# Mutating a minibinder against a BLUF domain-containing protein

Our target was a BLUF domain-containing protein from Stenotrophomonas.

Target sequence: MPLHALVYCSQALPGLTLYQIDELAKDAAAHNLIAGVTGVLLTDGKKFLQYIEGPEEGVALAYSRITNATSHMSIVELGRSRGGPRRFPYWSMRWLPVEPEDLRIAEVSDWRGLPFREEVDMNQVPTGVERMTYLVDPYVGLGPIMGPGGSALF

Starting binder: ERRVSLLEIAQSFSLEEARELYRALSRGDIGSVRRLLERRGRPPFRLDAADARVFRASLNIALRYRAQ

The two are predicted to dock like this:
Amino acid sequence: MPLHALVYCSQALPGLTLYQIDELAKDAAAHNLIAGVTGVLLTDGKKFLQYIEGPEEGVALAYSRITNATSHMSIVELGRSRGGPRRFPYWSMRWLPVEPEDLRIAEVSDWRGLPFREEVDMNQVPTGVERMTYLVDPYVGLGPIMGPGGSALF
Amino acid sequence: ERRVSLLEIAQSFSLEEARELYRALSRGDIGSVRRLLERRGRPPFRLDAADARVFRASLNIALRYRAQ
């Protein structure tokens, strides 16, 4: 069954804390689980870059919540797909800290049509999806970013 | 045995220590990173390129919220 996908960037509300970001991600994860939506939220503390994917209605509901949220402003949709694979099946939602330069590079990358390339030609400029995949990969298998029971490499 | 996230580890250091860790990671000085972790009683962990990137990002965001 083809999945809808959407990626956007935004500015975090001034004064938003790391605790509040963690709570927003947990709340999104709970709603997304029921809706069959998976995704990731990248942040450097000032900006958000979020990717969501799933059934059409699930993605539409998730995006409606995103556009109505008061936790951020200046939302810009970077790309959308109506028929693609599930790319980030790991979480219904999880926030991930990234460095400001990595976020900036991903934000200005090509997100058009959210292409899936089975083989990456080393001579091609990475797409936004490919850059996000690189940034997400180290977190696969790690525990929560904050809170009791988080995982480390011990 | 309890497990602790890399962000929690980053937040546990003093401002000066967190800056020192960030600089050491940025220059690839894994030895200095391990010494600081051991000095604080933290068990050593592997710092391959991916784990180092996660720890750097965690230090960066922790430092940004402590900057005045």
């Amino acid at each position: 069954m083809p999945l809808h996908a959407l990626v956007y960037c935004s500015q975090a509300l001034p004064g938003l804390t790391l605790y509040q970001i963690d709570e927003l991600a947990k709340d999104a994860a709970a709603h997304n689980l029921i809706a069959g939506v998976t995704g990731v939220l990248l942040t450097d503390g000032k900006k958000f870059l979020q990717y969501i994917e799933g059934p059409e209605e699930g993605v539409a509901l998730a995006y409606s919540r995103i556009t109505n949220a008061t936790s951020h402003m200046s939302i810009v949709e970077l790309g959308r797909s109506r028929g693609g694979p599930r790319r980030f099946p790991y979480w219904s939602m999880r926030w991930l800290p990234v460095e400001p330069e990595d976020l900036r590079i991903a934000e200005v990358s090509d997100w058009r049509g959210l292409p899936f390339r089975e083989e990456v030609d080393m001579n091609q400029v990475p797409t936004g999806v490919e850059r996000m995949t690189y940034l997400v990969d180290p977190y696969v298998g790690l525990g929560p970013i904050m809170g009791p029971g988080g995982s480390a490499l011990f | 045995e309890r497990r602790v996230s890399l962000l929690e580890i980053a937040q546990s250091f003093s401002l000066e220590e967190a800056r020192e860790l960030y600089r050491a990671l940025s220059r690839g000085d894994i030895g200095s990173v391990r010494r600081l972790l051991e000095r604080r009683g933290r068990p050593p962990f592997r710092l391959d390129a991916a784990d180092a990137r996660v720890f750097r990002a965690s230090l960066n965001i922790a430092l940004r919220y402590r900057a005045q």

Every structure and binding outcome here was predicted by computation, and none was measured.

## 1. L7R/R56M/Y65F

We began with three mutations to the starting design, our first parent. Binder Leu7, in helix 1, lay against target Trp95 and Ile145. On helix 4, Arg56 formed a salt bridge with target Glu99, while Tyr65 touched target Thr17, Leu18 and Gly45 and hydrogen-bonded to the Leu16 backbone.

The mutant scored far below the parent and could not be placed reliably on the target. It put a charge at a hydrophobic contact and removed the groups behind two polar interactions, and any of those changes could have been responsible.

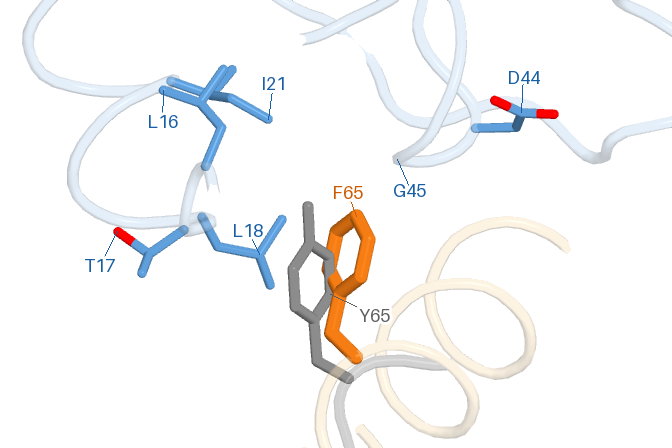
Y65F laid onto the parent's pose near target Leu16, Thr17 and Leu18, with the old side chain gray, the new one orange and target residues blue. Each close-up shows one of several predicted models, with close polar atoms joined by dashes; the description keeps to bonds found in a majority of the models.

## 2. R56K/N60S/I61L

These mutations all fell on the binder's helix 4. Arg56 paired with target Glu99, Asn60 touched target Pro100, and Ile61 sat among target Leu18, Asp44, Gly45 and Pro97.

This mutant scored far above the parent and replaced it, carrying all three mutations forward. Lys56 kept the salt bridge, Ser60 touched target Glu99, and Leu61 traded target Gly45 for Trp95. The binder's N-terminal loop also gained contacts with target Leu153 and Phe154. Leucine branches farther from the backbone than isoleucine and may have fitted this largely hydrophobic patch better, though we cannot credit it alone.

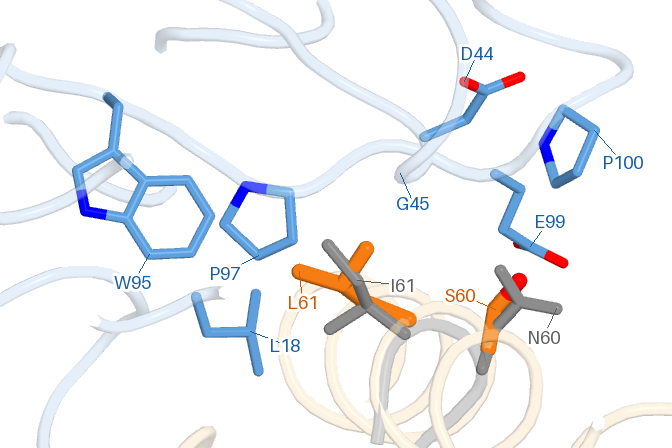
I61L and N60S with target Leu18, Trp95, Pro97, Glu99 and Pro100.

## 3. E1R/R3P/R64Y

In the binder's N-terminal loop, Glu1 and Arg3 touched target Leu153, and Arg3 hydrogen-bonded to target Ser151. On helix 4, Arg64 held target Asp44 through a salt bridge and a backbone hydrogen bond, despite the target's positive Lys46 nearby.

The result scored far below the parent. The binder shifted, Arg1 grazed target Pro138 and Leu142, Pro3 found no lasting partner, and Tyr64 lay against target Val125 and Pro126. Losing the hold on Asp44 was one plausible cause.

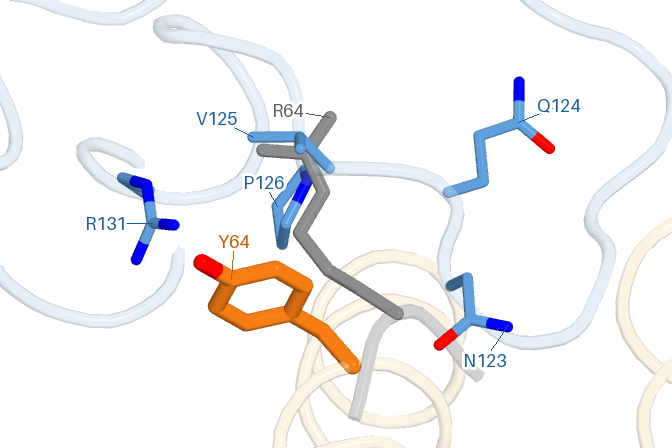
R64Y near target Val125 and Pro126, with the parent laid onto the new pose.

## 4. R3E/R46K/L61N

Here we had two binder loop residues, Arg3 against target Ser151 and Leu153, and Arg46 just brushing Leu153. Binder Leu61 nestled among target Leu18, Asp44, Trp95 and Pro97.

The mutant scored far below the parent, and no dependable complex emerged. Burying asparagine's amide among hydrophobic side chains would be costly, although the charge reversal at position 3 may have contributed too.

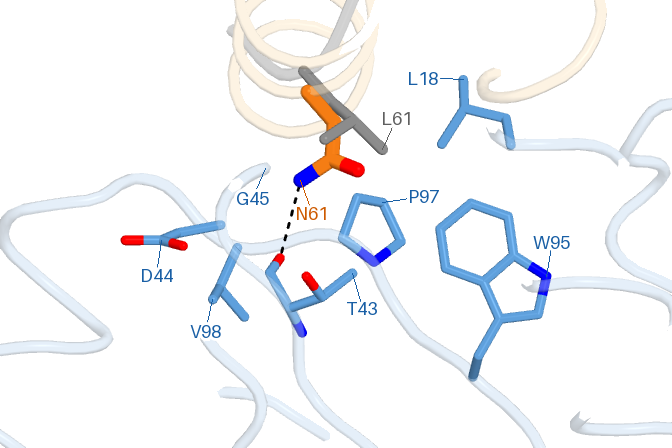
L61N among target Leu18, Asp44, Trp95 and Pro97.

## 5. R46F/K56R/S60T

Binder Arg46 had only that glancing contact with target Leu153, while Lys56 and Ser60 both met target Glu99, the lysine through a salt bridge.

Together these mutations scored far below the parent. Phe46 made no stable contact, Arg56 kept the bridge, and Thr60 touched target Pro100. Binder Arg2 and Val4 left target Phe154, and Arg64 lost its packing against target Asp44. Those modest changes did not clearly explain so large a drop.

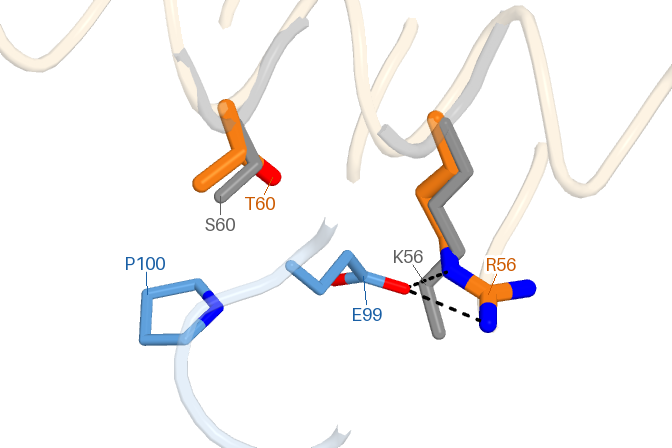
K56R and S60T beside target Glu99 and Pro100.

## 6. E1G/P43S/R53I

Now consider Arg53, early in the binder's helix 4. It hydrogen-bonded to both the backbone and side chain of target Tyr134 and leaned on Pro138. Binder loop residues Glu1 and Pro43 touched target Leu153 and Phe154, respectively.

This one scored level with the parent, which stayed in place. In a shifted pose, Gly1 and Ser43 disengaged, and Ile53 kept only target Pro138. Apparently the hydrogen bonds were dispensable here, perhaps because isoleucine still offered a nonpolar surface to the proline ring.

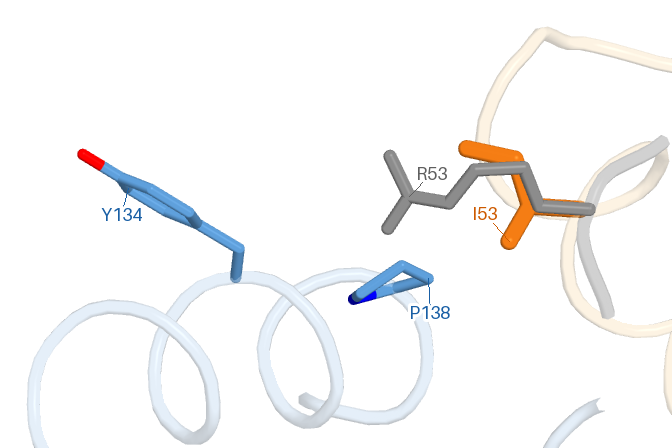
R53I beside target Tyr134 and Pro138.

## 7. R3S/L7D/Y65W

In the parent, Arg3 contacted target Ser151 and Leu153, and Leu7 rested on target Trp95 and Pro148. Tyr65 covered target Thr17, Leu18 and Gly45 while bonding to the Leu16 backbone.

The combination scored far below the parent. The binder moved, Ser3 and Asp7 had no persistent contacts, and Trp65 retained only target Leu18. As in mutant 1, a charge had replaced the leucine facing the target's tryptophan, probably a poor match.

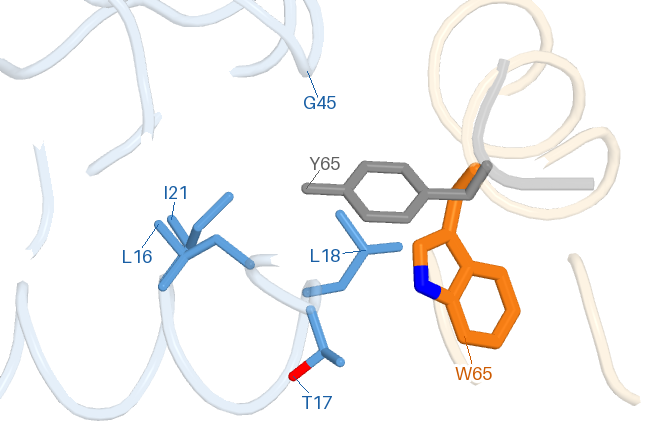
Y65W with target Leu16, Thr17, Leu18 and Gly45.

## 8. P43G/K56R/L61A

Binder Pro43 touched target Phe154, Lys56 paired with target Glu99, and Leu61 filled the space between target Leu18, Trp95 and Pro97.

This mutant scored far below the parent, leaving its placement uncertain. Alanine was probably too small for that space. Notice, though, that K56R also appeared in mutant 5, and that glycine could have loosened the loop.

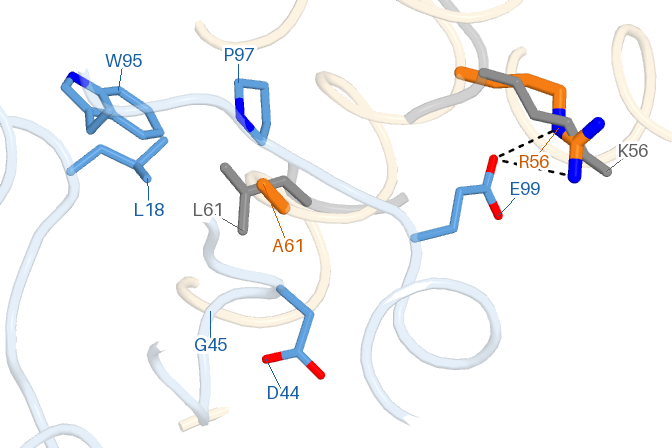
L61A and K56R with target Leu18, Trp95, Pro97 and Glu99.

## 9. R2K/V54G/R64V

Binder Arg2 lay against target Phe154. On helix 4, Val54 met target Pro138 and Tyr139, and Arg64 bridged to target Asp44.

The mutant scored far below the parent and yielded no trustworthy pose. Glycine removed a hydrophobic side chain, valine removed a charge, and neither favors a helix, so both the contacts and their scaffold may have suffered.

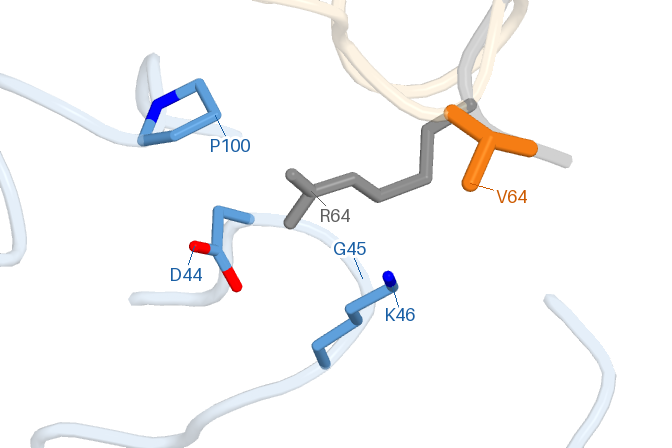
R64V laid onto the parent's pose near target Asp44, Gly45, Lys46 and Pro100.

## 10. L7H/R53T/S60A

These mutations were spread across the interface. Binder Leu7 touched target Trp95 and Pro148, Arg53 engaged target Tyr134 and Pro138, and Ser60 met target Glu99.

The design scored below the parent. It adopted a different pose, in which none of the new residues held a steady contact. Since Arg53 had been replaced without evident cost in mutant 6, losing Leu7 was a reasonable suspect, though threonine need not behave like isoleucine.

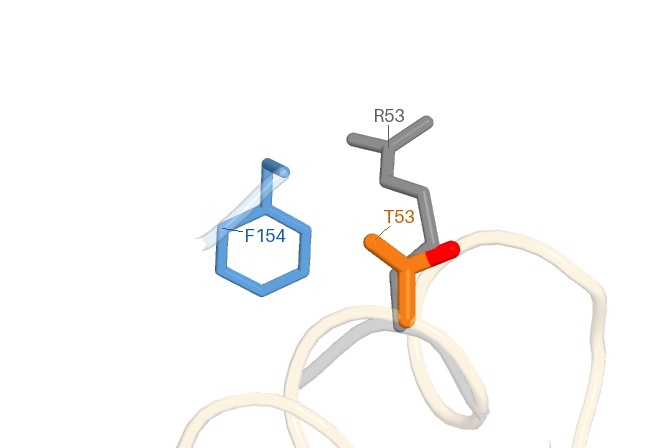
R53T near target Phe154, with the parent laid onto the new pose.

## 11. R3L/V4E/Y22N

Binder Arg3 hydrogen-bonded to target Ser151, while Val4 paired backbone to backbone with target Ala152 and touched Phe154. From helix 2, Tyr22 hydrogen-bonded to target Glu99.

This set scored far below the parent. The binder sat differently, with Leu3 on target Leu142, Glu4 skimming target Gly143, and Asn22 disengaged. Asparagine was probably too short to reach the glutamate, but the loop mutations could also have moved the binder.

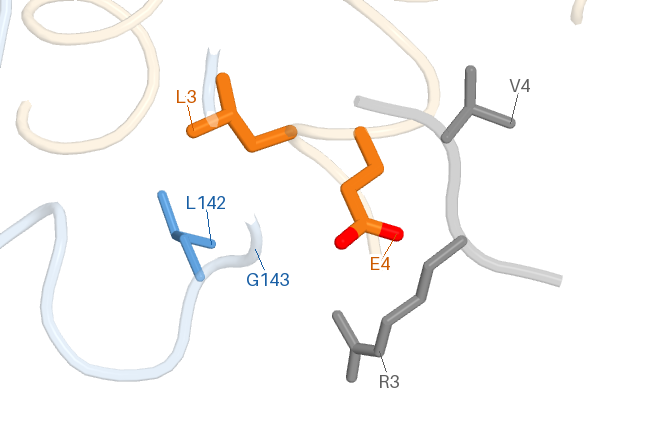
R3L and V4E near target Leu142 and Gly143, with the parent laid onto the new pose.

## 12. P43W/A50L/R64L

Binder Pro43 touched target Phe154, Ala50 on helix 4 touched target Pro138, and Arg64 made its polar contacts with target Asp44.

The mutant scored below the parent. Neither Trp43 nor Leu50 settled against the target. Leu64 stayed beside target Gly45 and Lys46 but lost Asp44, as did binder Leu61. Relieving the repulsion from Lys46 seemingly did not repay those losses.

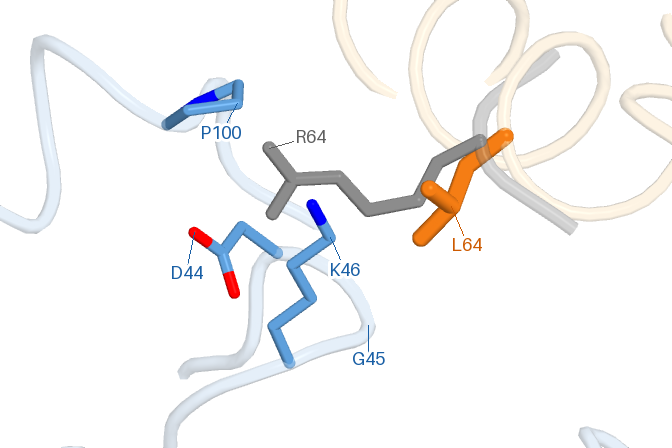
R64L beside target Asp44, Gly45, Lys46 and Pro100.

## 13. E1I/R3N/A57H

Binder Glu1 and Arg3 both lay against target Leu153. Ala57, in the middle of helix 4, faced target Val98.

Here the mutant scored far below the parent, with no convincing arrangement on the target. Histidine may have been too bulky for a spot where the helix approached closely, though we had no contacts to confirm that.

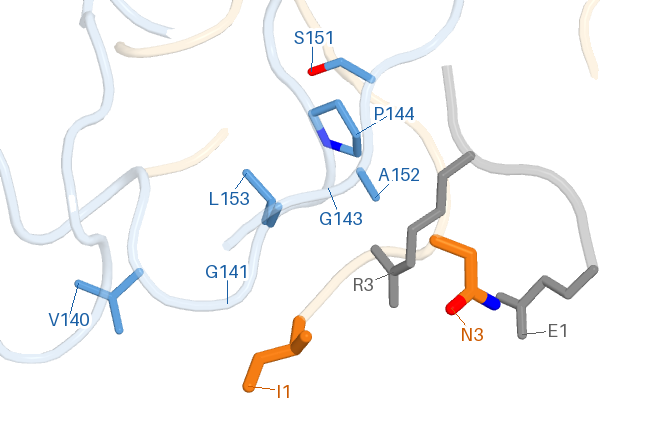
R3N and E1I near target Pro144, Ser151, Ala152 and Leu153.

## 14. R2Y/R64Q/Y65K

Binder Arg2 touched target Phe154. At the other end of the chain, Arg64 paired with target Asp44, and Tyr65 lay along target Leu16, Thr17 and Leu18.

These mutations scored far below the parent. The pose shifted, and the N-terminal loop, including Tyr2, shed contacts. Gln64 kept the backbone hydrogen bond to target Asp44 without the salt bridge. Lys65 touched target Leu18 and bonded to the Leu16 and Gly45 backbones. Hydrogen bonds, it seemed, could not make up for the lost charge pair and packing.

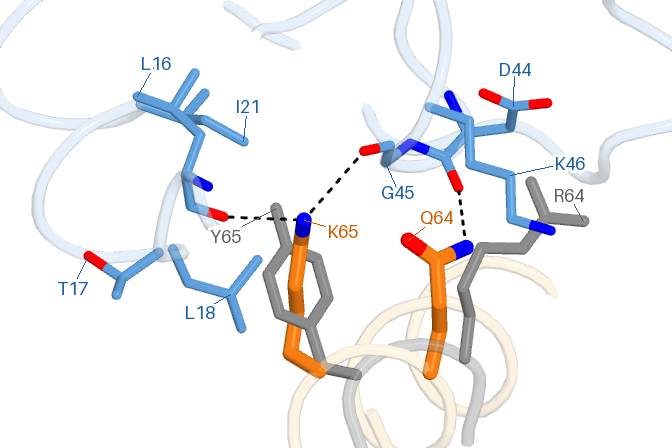
R64Q and Y65K with target Leu16, Leu18, Asp44, Gly45 and Lys46.

## 15. R2K/A50E/D51E

In the parent, Arg2 rested on target Phe154 and Ala50 on target Pro138, while Asp51, on helix 4, scarcely reached target Ser151.

The mutant scored about the same as the parent and was not kept. Lys2 let go, Glu50 retained target Pro138, and Glu51 reached target Met146, as did binder Leu6 and Val54. That new packing may have offset the N-terminal loop's lost contacts.

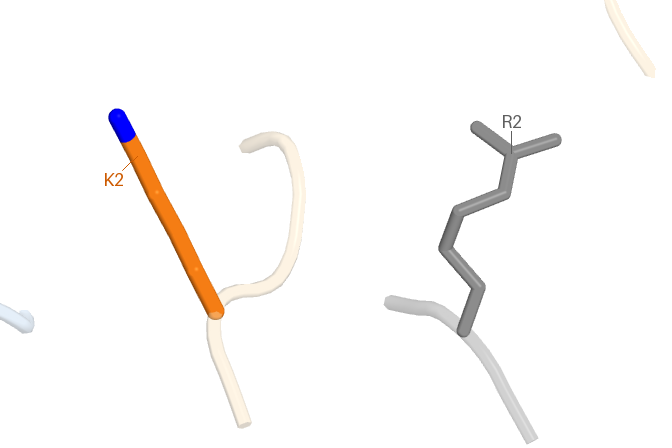
R2K with the parent laid onto the new pose and no target residue near enough to draw.

## 16. E1R/D51E/Y65I

Binder Glu1 touched target Leu153, and Asp51 grazed target Ser151. Tyr65 hydrogen-bonded to the target's Leu16 backbone and covered Thr17, Leu18 and Gly45.

This mutant scored above the parent and became the new one, with all three mutations retained. In a shifted pose, Arg1 only brushed target Leu153, Glu51 met target Met146, and Ile65 kept target Leu18. Binder Gln11 also reached Leu18, and Gln68 bonded to the target's Gly15 backbone, while Arg2 and Val4 left the target's tail.

D51E had brought no net gain in mutant 15, so it probably did not act alone. A compact hydrophobic residue at position 65 may have let the binder settle around target Leu18.

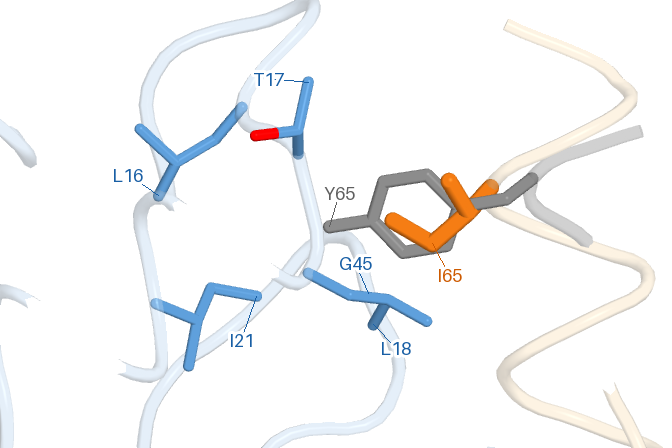
Y65I with target Leu16, Thr17, Leu18, Ile21 and Gly45.

## 17. R3P/R34L/A62V

In this parent, Arg3 only skimmed target Gly150 and Leu153. Binder Arg34 on helix 3 and Ala62 on helix 4 had no regular target partner.

The mutant scored on a par with the parent, which was retained. Pro3 touched target Pro144, Val62 grazed target Leu18, Leu34 stayed out of contact, and binder Ala57 gained target Pro97. The mutations were probably too peripheral to matter much.

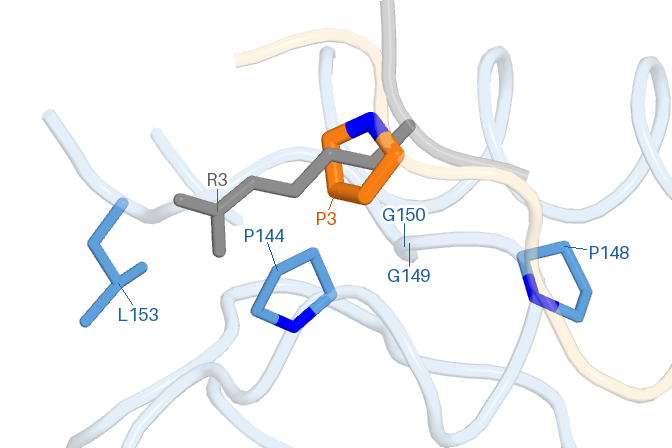
R3P near target Pro144, Pro148, Gly150 and Leu153.

## 18. R3P/L47I/A62V

Again we started from binder Arg3, lightly touching target Gly150 and Leu153, and the unengaged Ala62. Binder Leu47, in a loop, also lacked a steady contact.

The design scored roughly even with the parent and was set aside. Pro3 again met target Pro144, Val62 brushed target Leu18, and Ile47 remained unengaged. Proline thus seemed tolerable at position 3, at least with the loop already loosely attached.

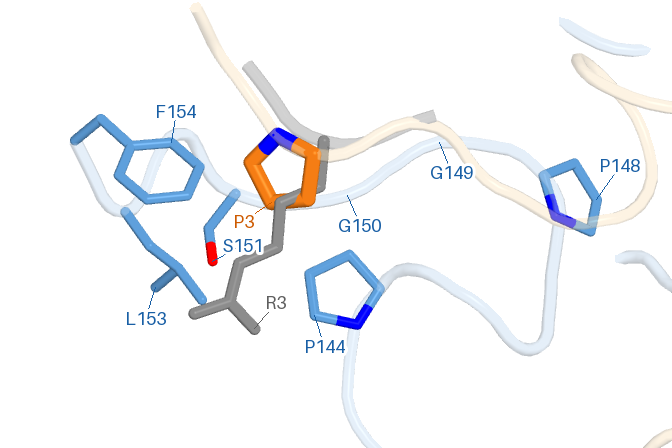
R3P near target Pro144, Gly150, Ser151, Leu153 and Phe154.

## What the predictions favored

The best design was mutant 16, which scored far above the start and carried E1R/D51E/R56K/N60S/I61L/Y65I.

Final binder: RRRVSLLEIAQSFSLEEARELYRALSRGDIGSVRRLLERRGRPPFRLDAAEARVFKASLSLALRIRAQ

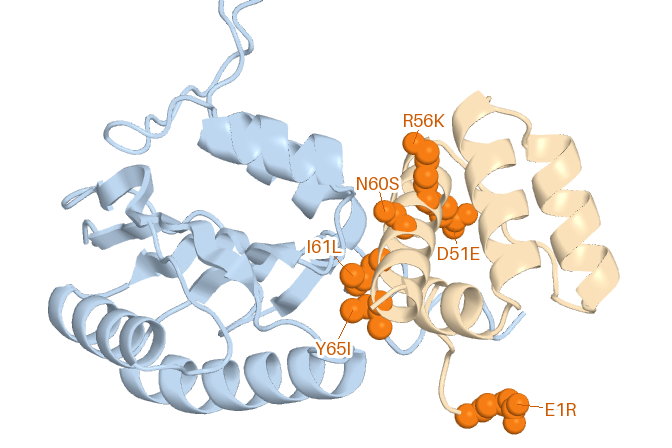
The whole final complex, with the target pale blue, the binder pale orange and side chains that differ from the start as orange spheres.

So what did this target want? Because mutations always came in groups, each preference is an inference. Helix 4 carried most of the predicted interface, and the predictions favored hydrophobic side chains along it: Val54 against target Pro138, Tyr139 and Met146, a small Ala57 against target Val98, Leu61 among target Leu18, Trp95 and Pro97, and Ile65 on target Leu18. From helix 1, binder Leu7 also covered target Trp95.

Around that core, they favored partners for the target's acidic residues, with binder Lys56 and Tyr22 at Glu99 and binder Arg64 at Asp44. Binder Glu51 added packing against target Met146. The hydrogen bonds of binder Arg53 and Tyr65, and the N-terminal loop's hold on the target's tail, could be given up in some combinations.

The things to avoid, by these predictions, were polar or charged residues at binder position 7, a small or polar residue at 61, and replacing the arginine at 64. On thinner evidence, they also argued against glycine at 54, bulk at 57 and a short side chain at 22.